# Editing a nanobody against an Oceanospirillales response regulator

A glutamine stands out from a helix of this Oceanospirillales response regulator, offering a polar tip beside a methionine and an isoleucine. The starting nanobody was modelled over that helix, a second helix and an adjoining loop. All structures and outcomes here come from prediction, and real binding may differ.

Target sequence: MATILLVDDDEQFRYTAKQMLQIDNYRVIEASQGKEAIKALESHHDIELVITDICMPEMDGTELIRSLKERYPSLPVLAISGGQRTLNSRFTLGSARMAGAEQTLTKPISLAKFREAVRESLARSALR

Starting nanobody: EVQLVESGGGLVQAGGSLRLSCVASGIILEEEVMAWYRQPPGNERDWVATIIDEHTLYADSVKGRFTVSRDNAKNTLYLQMNSLEPEDTATYYCWDAFNNIWGQGTLVTVSS

The two are predicted to dock like this:
């Protein structure tokens, strides 16, 4: 059973995404912001994937990804933009990929695409 | 364009039942993570129920009394509400979590 750190400041989405991930037999650890995410990683050494929203108020999600890759270079990161159809959304996802995110998704996301991205990200982690 | 339209709300006496409907267009409900939320007067929206694939999840306050279901042929989400209590009085919303689309809501009033 893989353990996933889910980072999103949107409580409703985070709660529902957690429910979906638990149905898919993942263990989920939550964080509402980047500082909390880093604390969770320091406390839980069995985290195999970080799923993060890149548009969070306290820390630029791109900077979080860069920080995670510095400290945990083998830990895959799946970046999600919750943005509207805006120029900032596309720019932010490009920056997330340059910072080291293994995959990027733009909300709204189909359930099938979300599941596939999670499976693919975990498969890359297992390959080492 | 994704739209969610709730209906079926109304005035009901405590102990009664109502069935809410949420008709979706622009998405296939079977392929989504769908939820019911409610907003009591003067309060925040509270989670009620979630349906993902064949799995249903309920808030403790409604477990055993409410049932969420989906009719894939009609692309319609349902909330069957039984044994209603005055505390169930709220505007009820359906929500497509991953599309972040809310319906306009349907008001349920439970009188004593």

Residues are numbered sequentially along each chain, without an antibody numbering scheme. Each edit was made on the current lead, initially the starting nanobody, and compared with it.

## Round 1: T50->Y

The CDR2 edit T50->Y was computed to be strongly unfavorable. Threonine had hydrogen-bonded to the glutamine, target Q19, whereas tyrosine lay against target Y15 and T16 and bonded to T16. Binder Y37 gained a hydrogen bond to target Q12, but binder W47 lost touch with Q19. The new bonds apparently could not replace the fit around Q19.

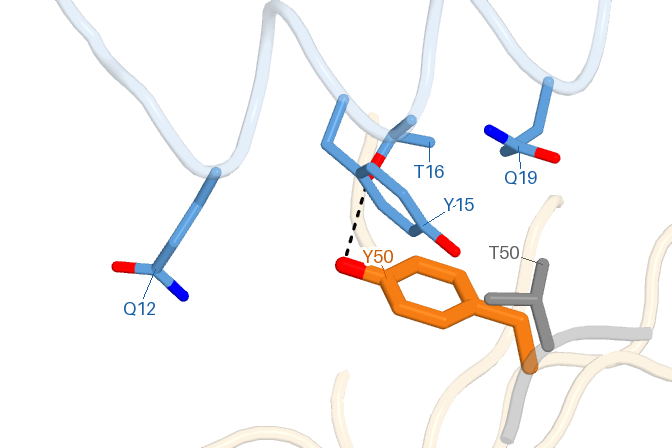
T50->Y near target Q12, Y15, T16 and Q19, with the old side chain gray, the new one orange and target residues blue. Throughout, dashed lines are the polar contacts of just the one model drawn; a bond that most other predictions lack is treated as absent in the text.

## Round 2: V33->D

In CDR1, V33->D was also computed to be strongly unfavorable. Valine had rested on target T16 and L111; with aspartate, the nanobody could not be placed reliably. Burying a charge against a largely nonpolar surface is a plausible cause.

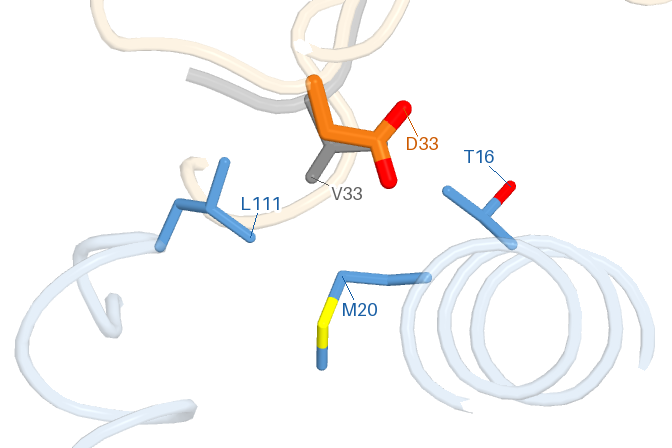
V33->D with target T16, M20 and L111.

## Round 3: L57->Q

L57->Q, in CDR2, came out unfavorable in the calculation. Glutamine kept leucine's contact with target Q19 and added a hydrogen bond to it, while binder W95 picked up target F13. A polar group must shed water to make such a bond, so leucine's nonpolar cover may have been worth more.

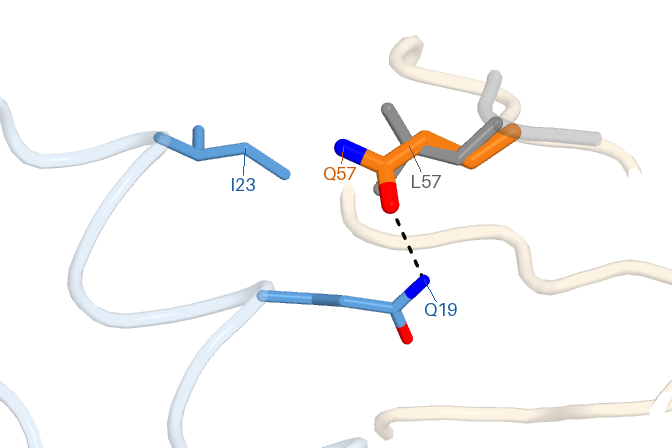
L57->Q beside target Q19 and I23.

## Round 4: H55->L

The computed effect of H55->L in CDR2 was unfavorable. Histidine and leucine both leaned on target I23, so the contacts leave this result unexplained.

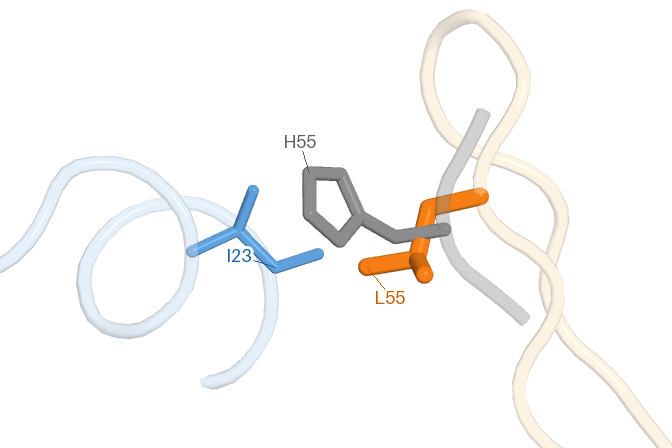
H55->L next to target I23.

## Round 5: W95->S

At the base of CDR3, W95->S was computed to be favorable and became the current lead. Tryptophan had pressed against target Q12, while serine made no lasting contact. Binder F98 gained target T16 and M20, although binder A97 loosened its hold on T16. Removing the bulky ring may have let CDR3 settle better against the helix.

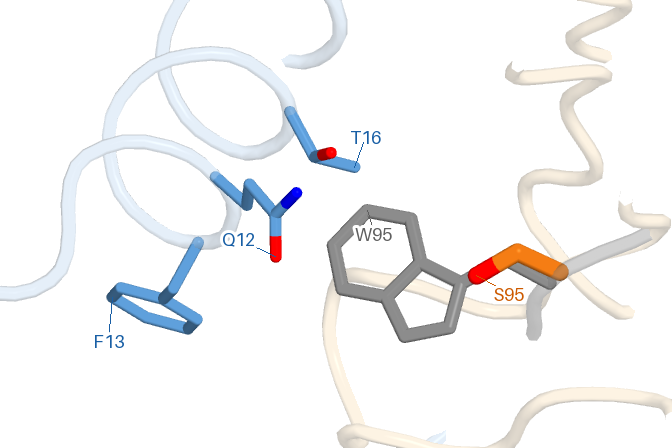
W95->S with target Q12, F13 and T16.

## Round 6: F98->V

Shrinking a CDR3 side chain with F98->V was computed to be unfavorable. Phenylalanine had spanned target F13, T16, A17, M20, I109 and F114, and valine retained only F13 and T16. A new backbone hydrogen bond to target K107 and a contact between binder I52 and target L111 did not compensate, suggesting that this hydrophobic pocket needs filling.

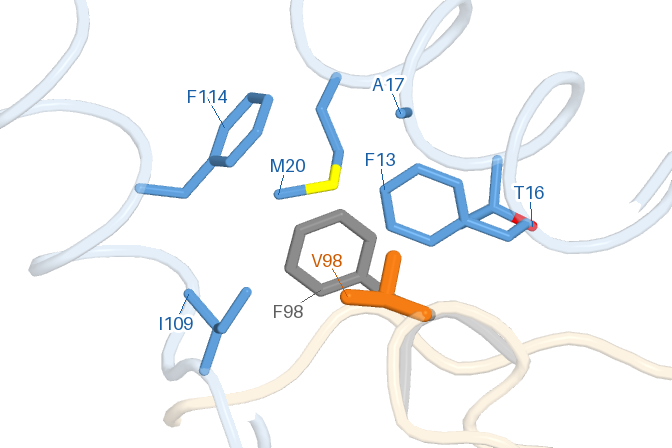
F98->V among target F13, T16, A17, M20, I109 and F114.

## Round 7: T50->G

For T50->G, the prediction was strongly unfavorable. Threonine had both nestled against target Q19 and hydrogen-bonded to it, and glycine did neither. As with tyrosine, losing that pairing seemed costly.

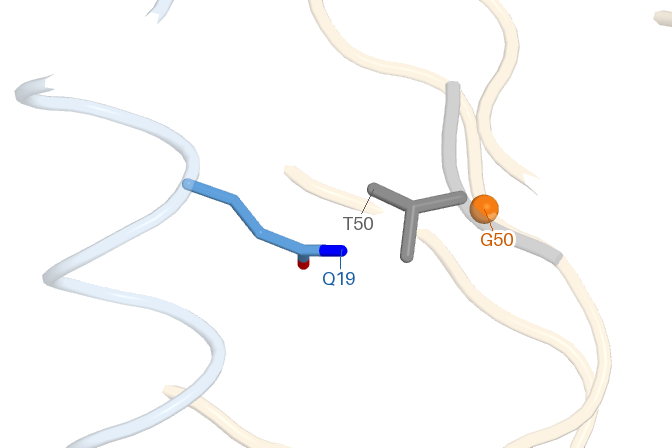
T50->G facing target Q19.

## Round 8: L57->G

L57->G was likewise computed to be strongly unfavorable. Leucine's contact with target Q19 vanished, with nothing in its place. Glutamine had kept that contact and cost less, which suggests that covering Q19 matters, though glycine could also have loosened the binder's backbone.

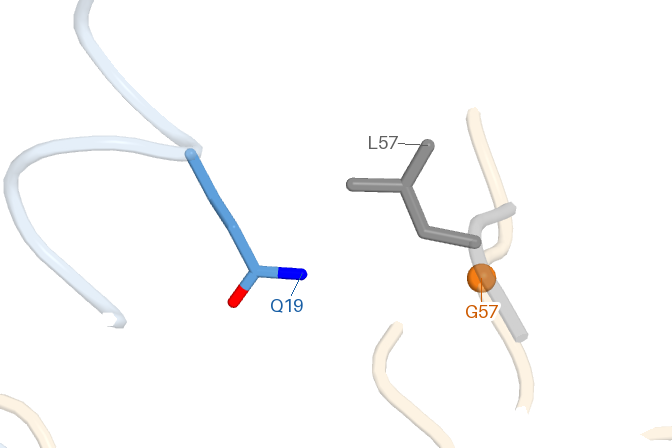
L57->G beside target Q19.

## Round 9: D53->I

The CDR2 edit D53->I had an unfavorable computed outcome. Aspartate had formed a salt bridge with target R115, and isoleucine instead touched target L111. The nonpolar contact was apparently a poor trade for the charge pair.

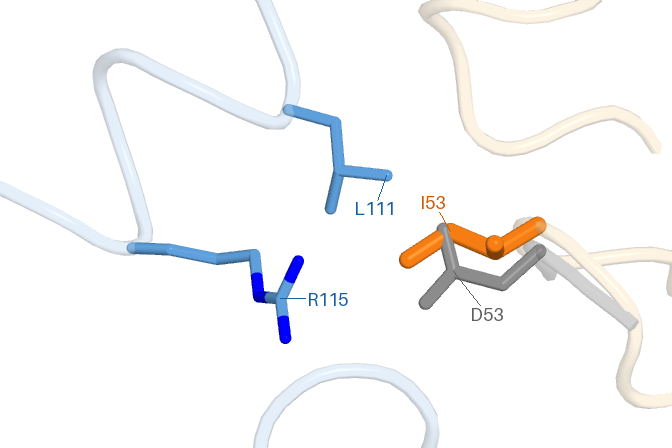
D53->I near target L111 and R115.

## Round 10: L57->K

L57->K was computed to be unfavorable. Lysine lay along target Q19, as leucine had, and reached target Q22 with a hydrogen bond. Again an added bond failed to help, perhaps because a flexible polar chain covers Q19 less snugly than leucine.

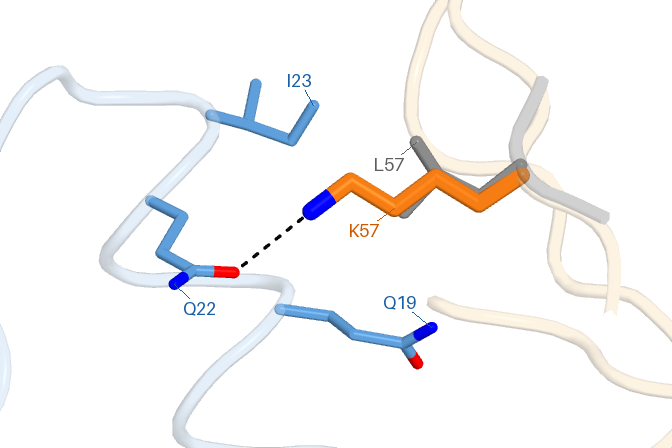
L57->K with target Q19, Q22 and I23.

## Round 11: I52->E

Adding a charge to CDR2 with I52->E was predicted to be unfavorable. Isoleucine had touched target Q19, M20 and I23; glutamate kept M20, gained L111 and formed a salt bridge with R115. However, binder D53 lost its own bridge to R115, binder V33 lost target L111, and binder F98 lost target M20. The edit seemed merely to relocate a charge pair while disrupting the packing.

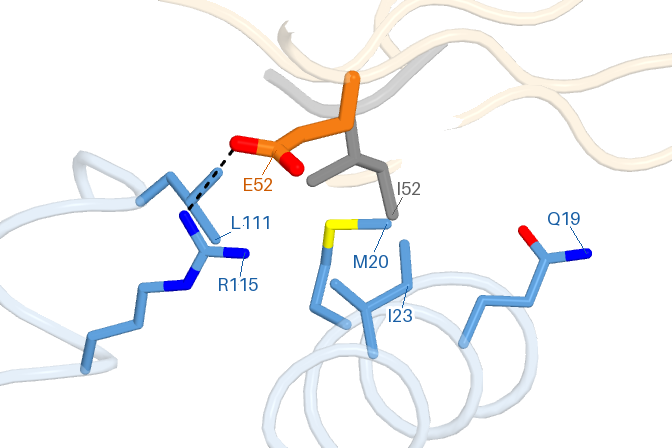
I52->E amid target Q19, M20, I23, L111 and R115.

## Round 12: D53->F

The calculation found D53->F unfavorable. Phenylalanine rested against target L111 and R115, but the salt bridge was gone. Aromatic rings can pair well with arginine, yet here the negative charge appeared more useful.

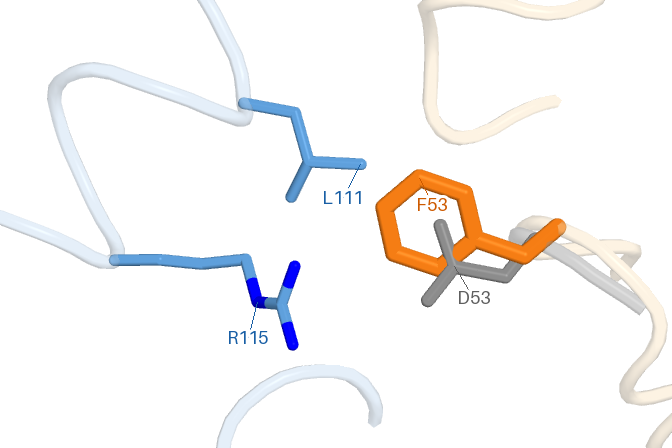
D53->F against target L111 and R115.

## Round 13: N100->D

In CDR3, N100->D was computed to be roughly neutral, and the current lead kept its asparagine. Neither side chain engaged the target consistently, which probably explains why the charge mattered so little.

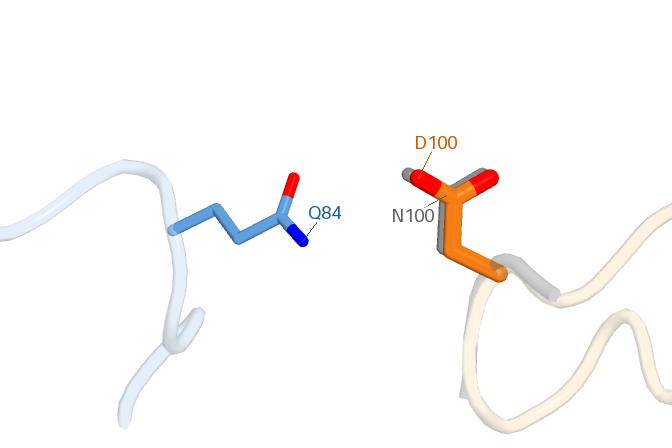
N100->D shown with target Q84.

## Round 14: D53->Y

D53->Y was computed to be unfavorable. Like phenylalanine, tyrosine touched target L111 and R115 without replacing the salt bridge. Every uncharged replacement had now fallen short, pointing to charge as this position's main contribution.

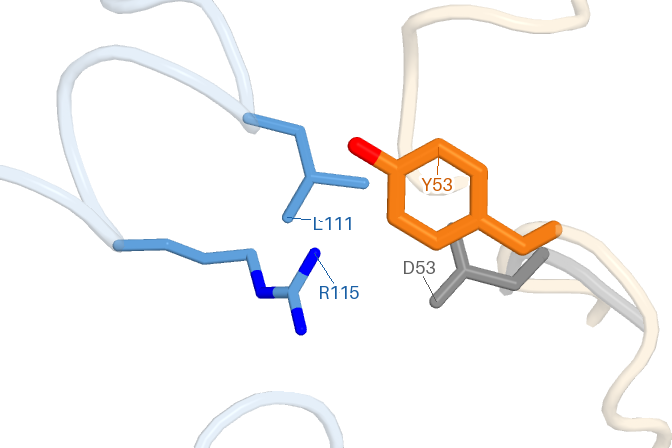
D53->Y near target L111 and R115.

## Round 15: T50->I

The predicted effect of T50->I was unfavorable, though less severe than that of tyrosine or glycine. Isoleucine touched target Y15 instead of Q19, and binder W47 also lost Q19. It shares threonine's branched shape, which may have softened the loss, but has no hydroxyl for the hydrogen bond.

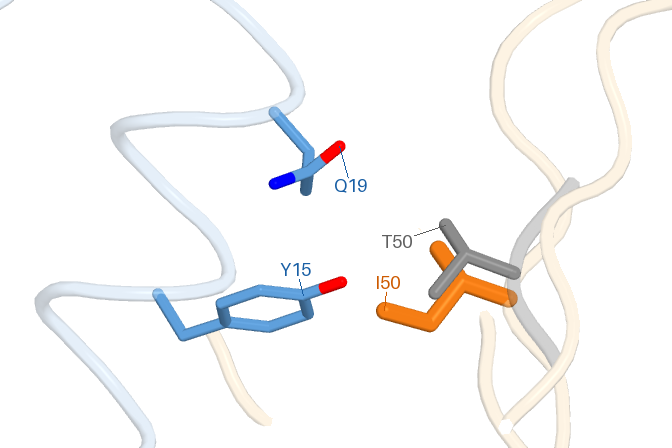
T50->I with target Y15 and Q19.

## Round 16: A97->P

A97->P in CDR3 was computed to be favorable and joined W95->S in the current lead. Alanine had only grazed target Q12, F13 and T16. Proline sat against T16, a contact that binder F98 gave up. Its compact ring may have fitted the space while steadying the loop's backbone.

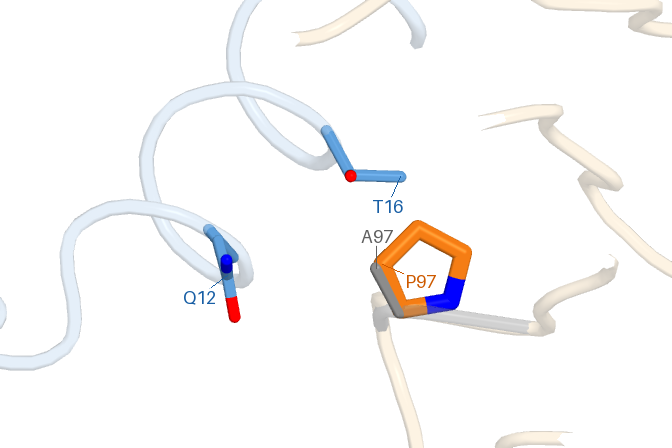
A97->P beside target Q12 and T16.

## Round 17: P97->I

P97->I gave an unfavorable prediction, so proline stayed. Isoleucine kept target T16 and extended to Q12 and F13. Since broader contact did not help, proline's compactness or backbone restraint may have mattered more.

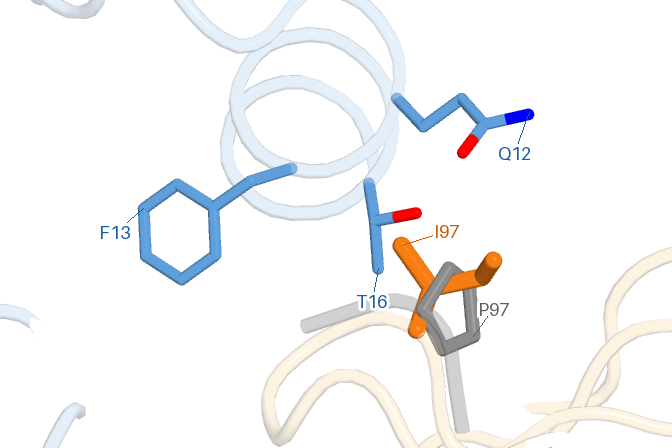
P97->I near target Q12, F13 and T16.

## The final design

The best design overall carried W95->S + A97->P. It was computed to be favorable relative to the start, and its interface was predicted with confidence.

Final nanobody: EVQLVESGGGLVQAGGSLRLSCVASGIILEEEVMAWYRQPPGNERDWVATIIDEHTLYADSVKGRFTVSRDNAKNTLYLQMNSLEPEDTATYYCSDPFNNIWGQGTLVTVSS

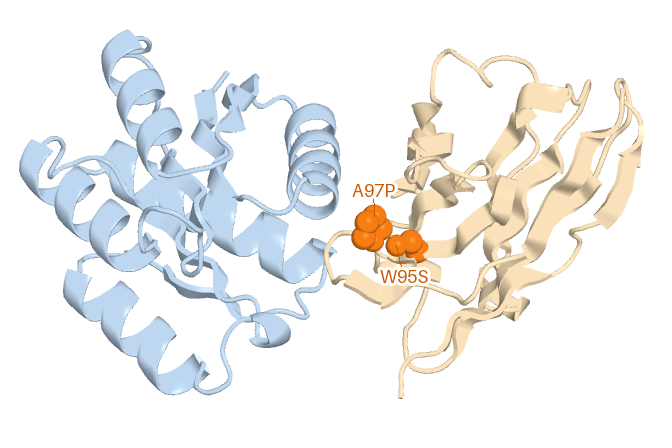
The final complex, with the target pale blue, the binder pale orange and side chains that differ from the start as orange spheres.

## What this target wants

Around target Q19, the predictions favored a small hydrogen-bonding side chain at binder position 50 and nonpolar cover from binder L57 and I52, with framework W47 alongside. They favored a large aromatic at binder position 98, filling the pocket of target F13, A17, M20, I109 and F114, and an aspartate at binder position 53, paired with target R115.

Elsewhere on the binder, valine was preferred to aspartate at 33 and histidine to leucine at 55. CDR3 fared best with a small serine at 95 and proline at 97, against target T16.

The predictions argued against acidic residues at binder positions 33 and 52, glycine at 50 or 57, and bulk at 50, 95 or 97. New hydrogen bonds did not pay when they came at the expense of the fit around target Q19 or the filled hydrophobic pocket.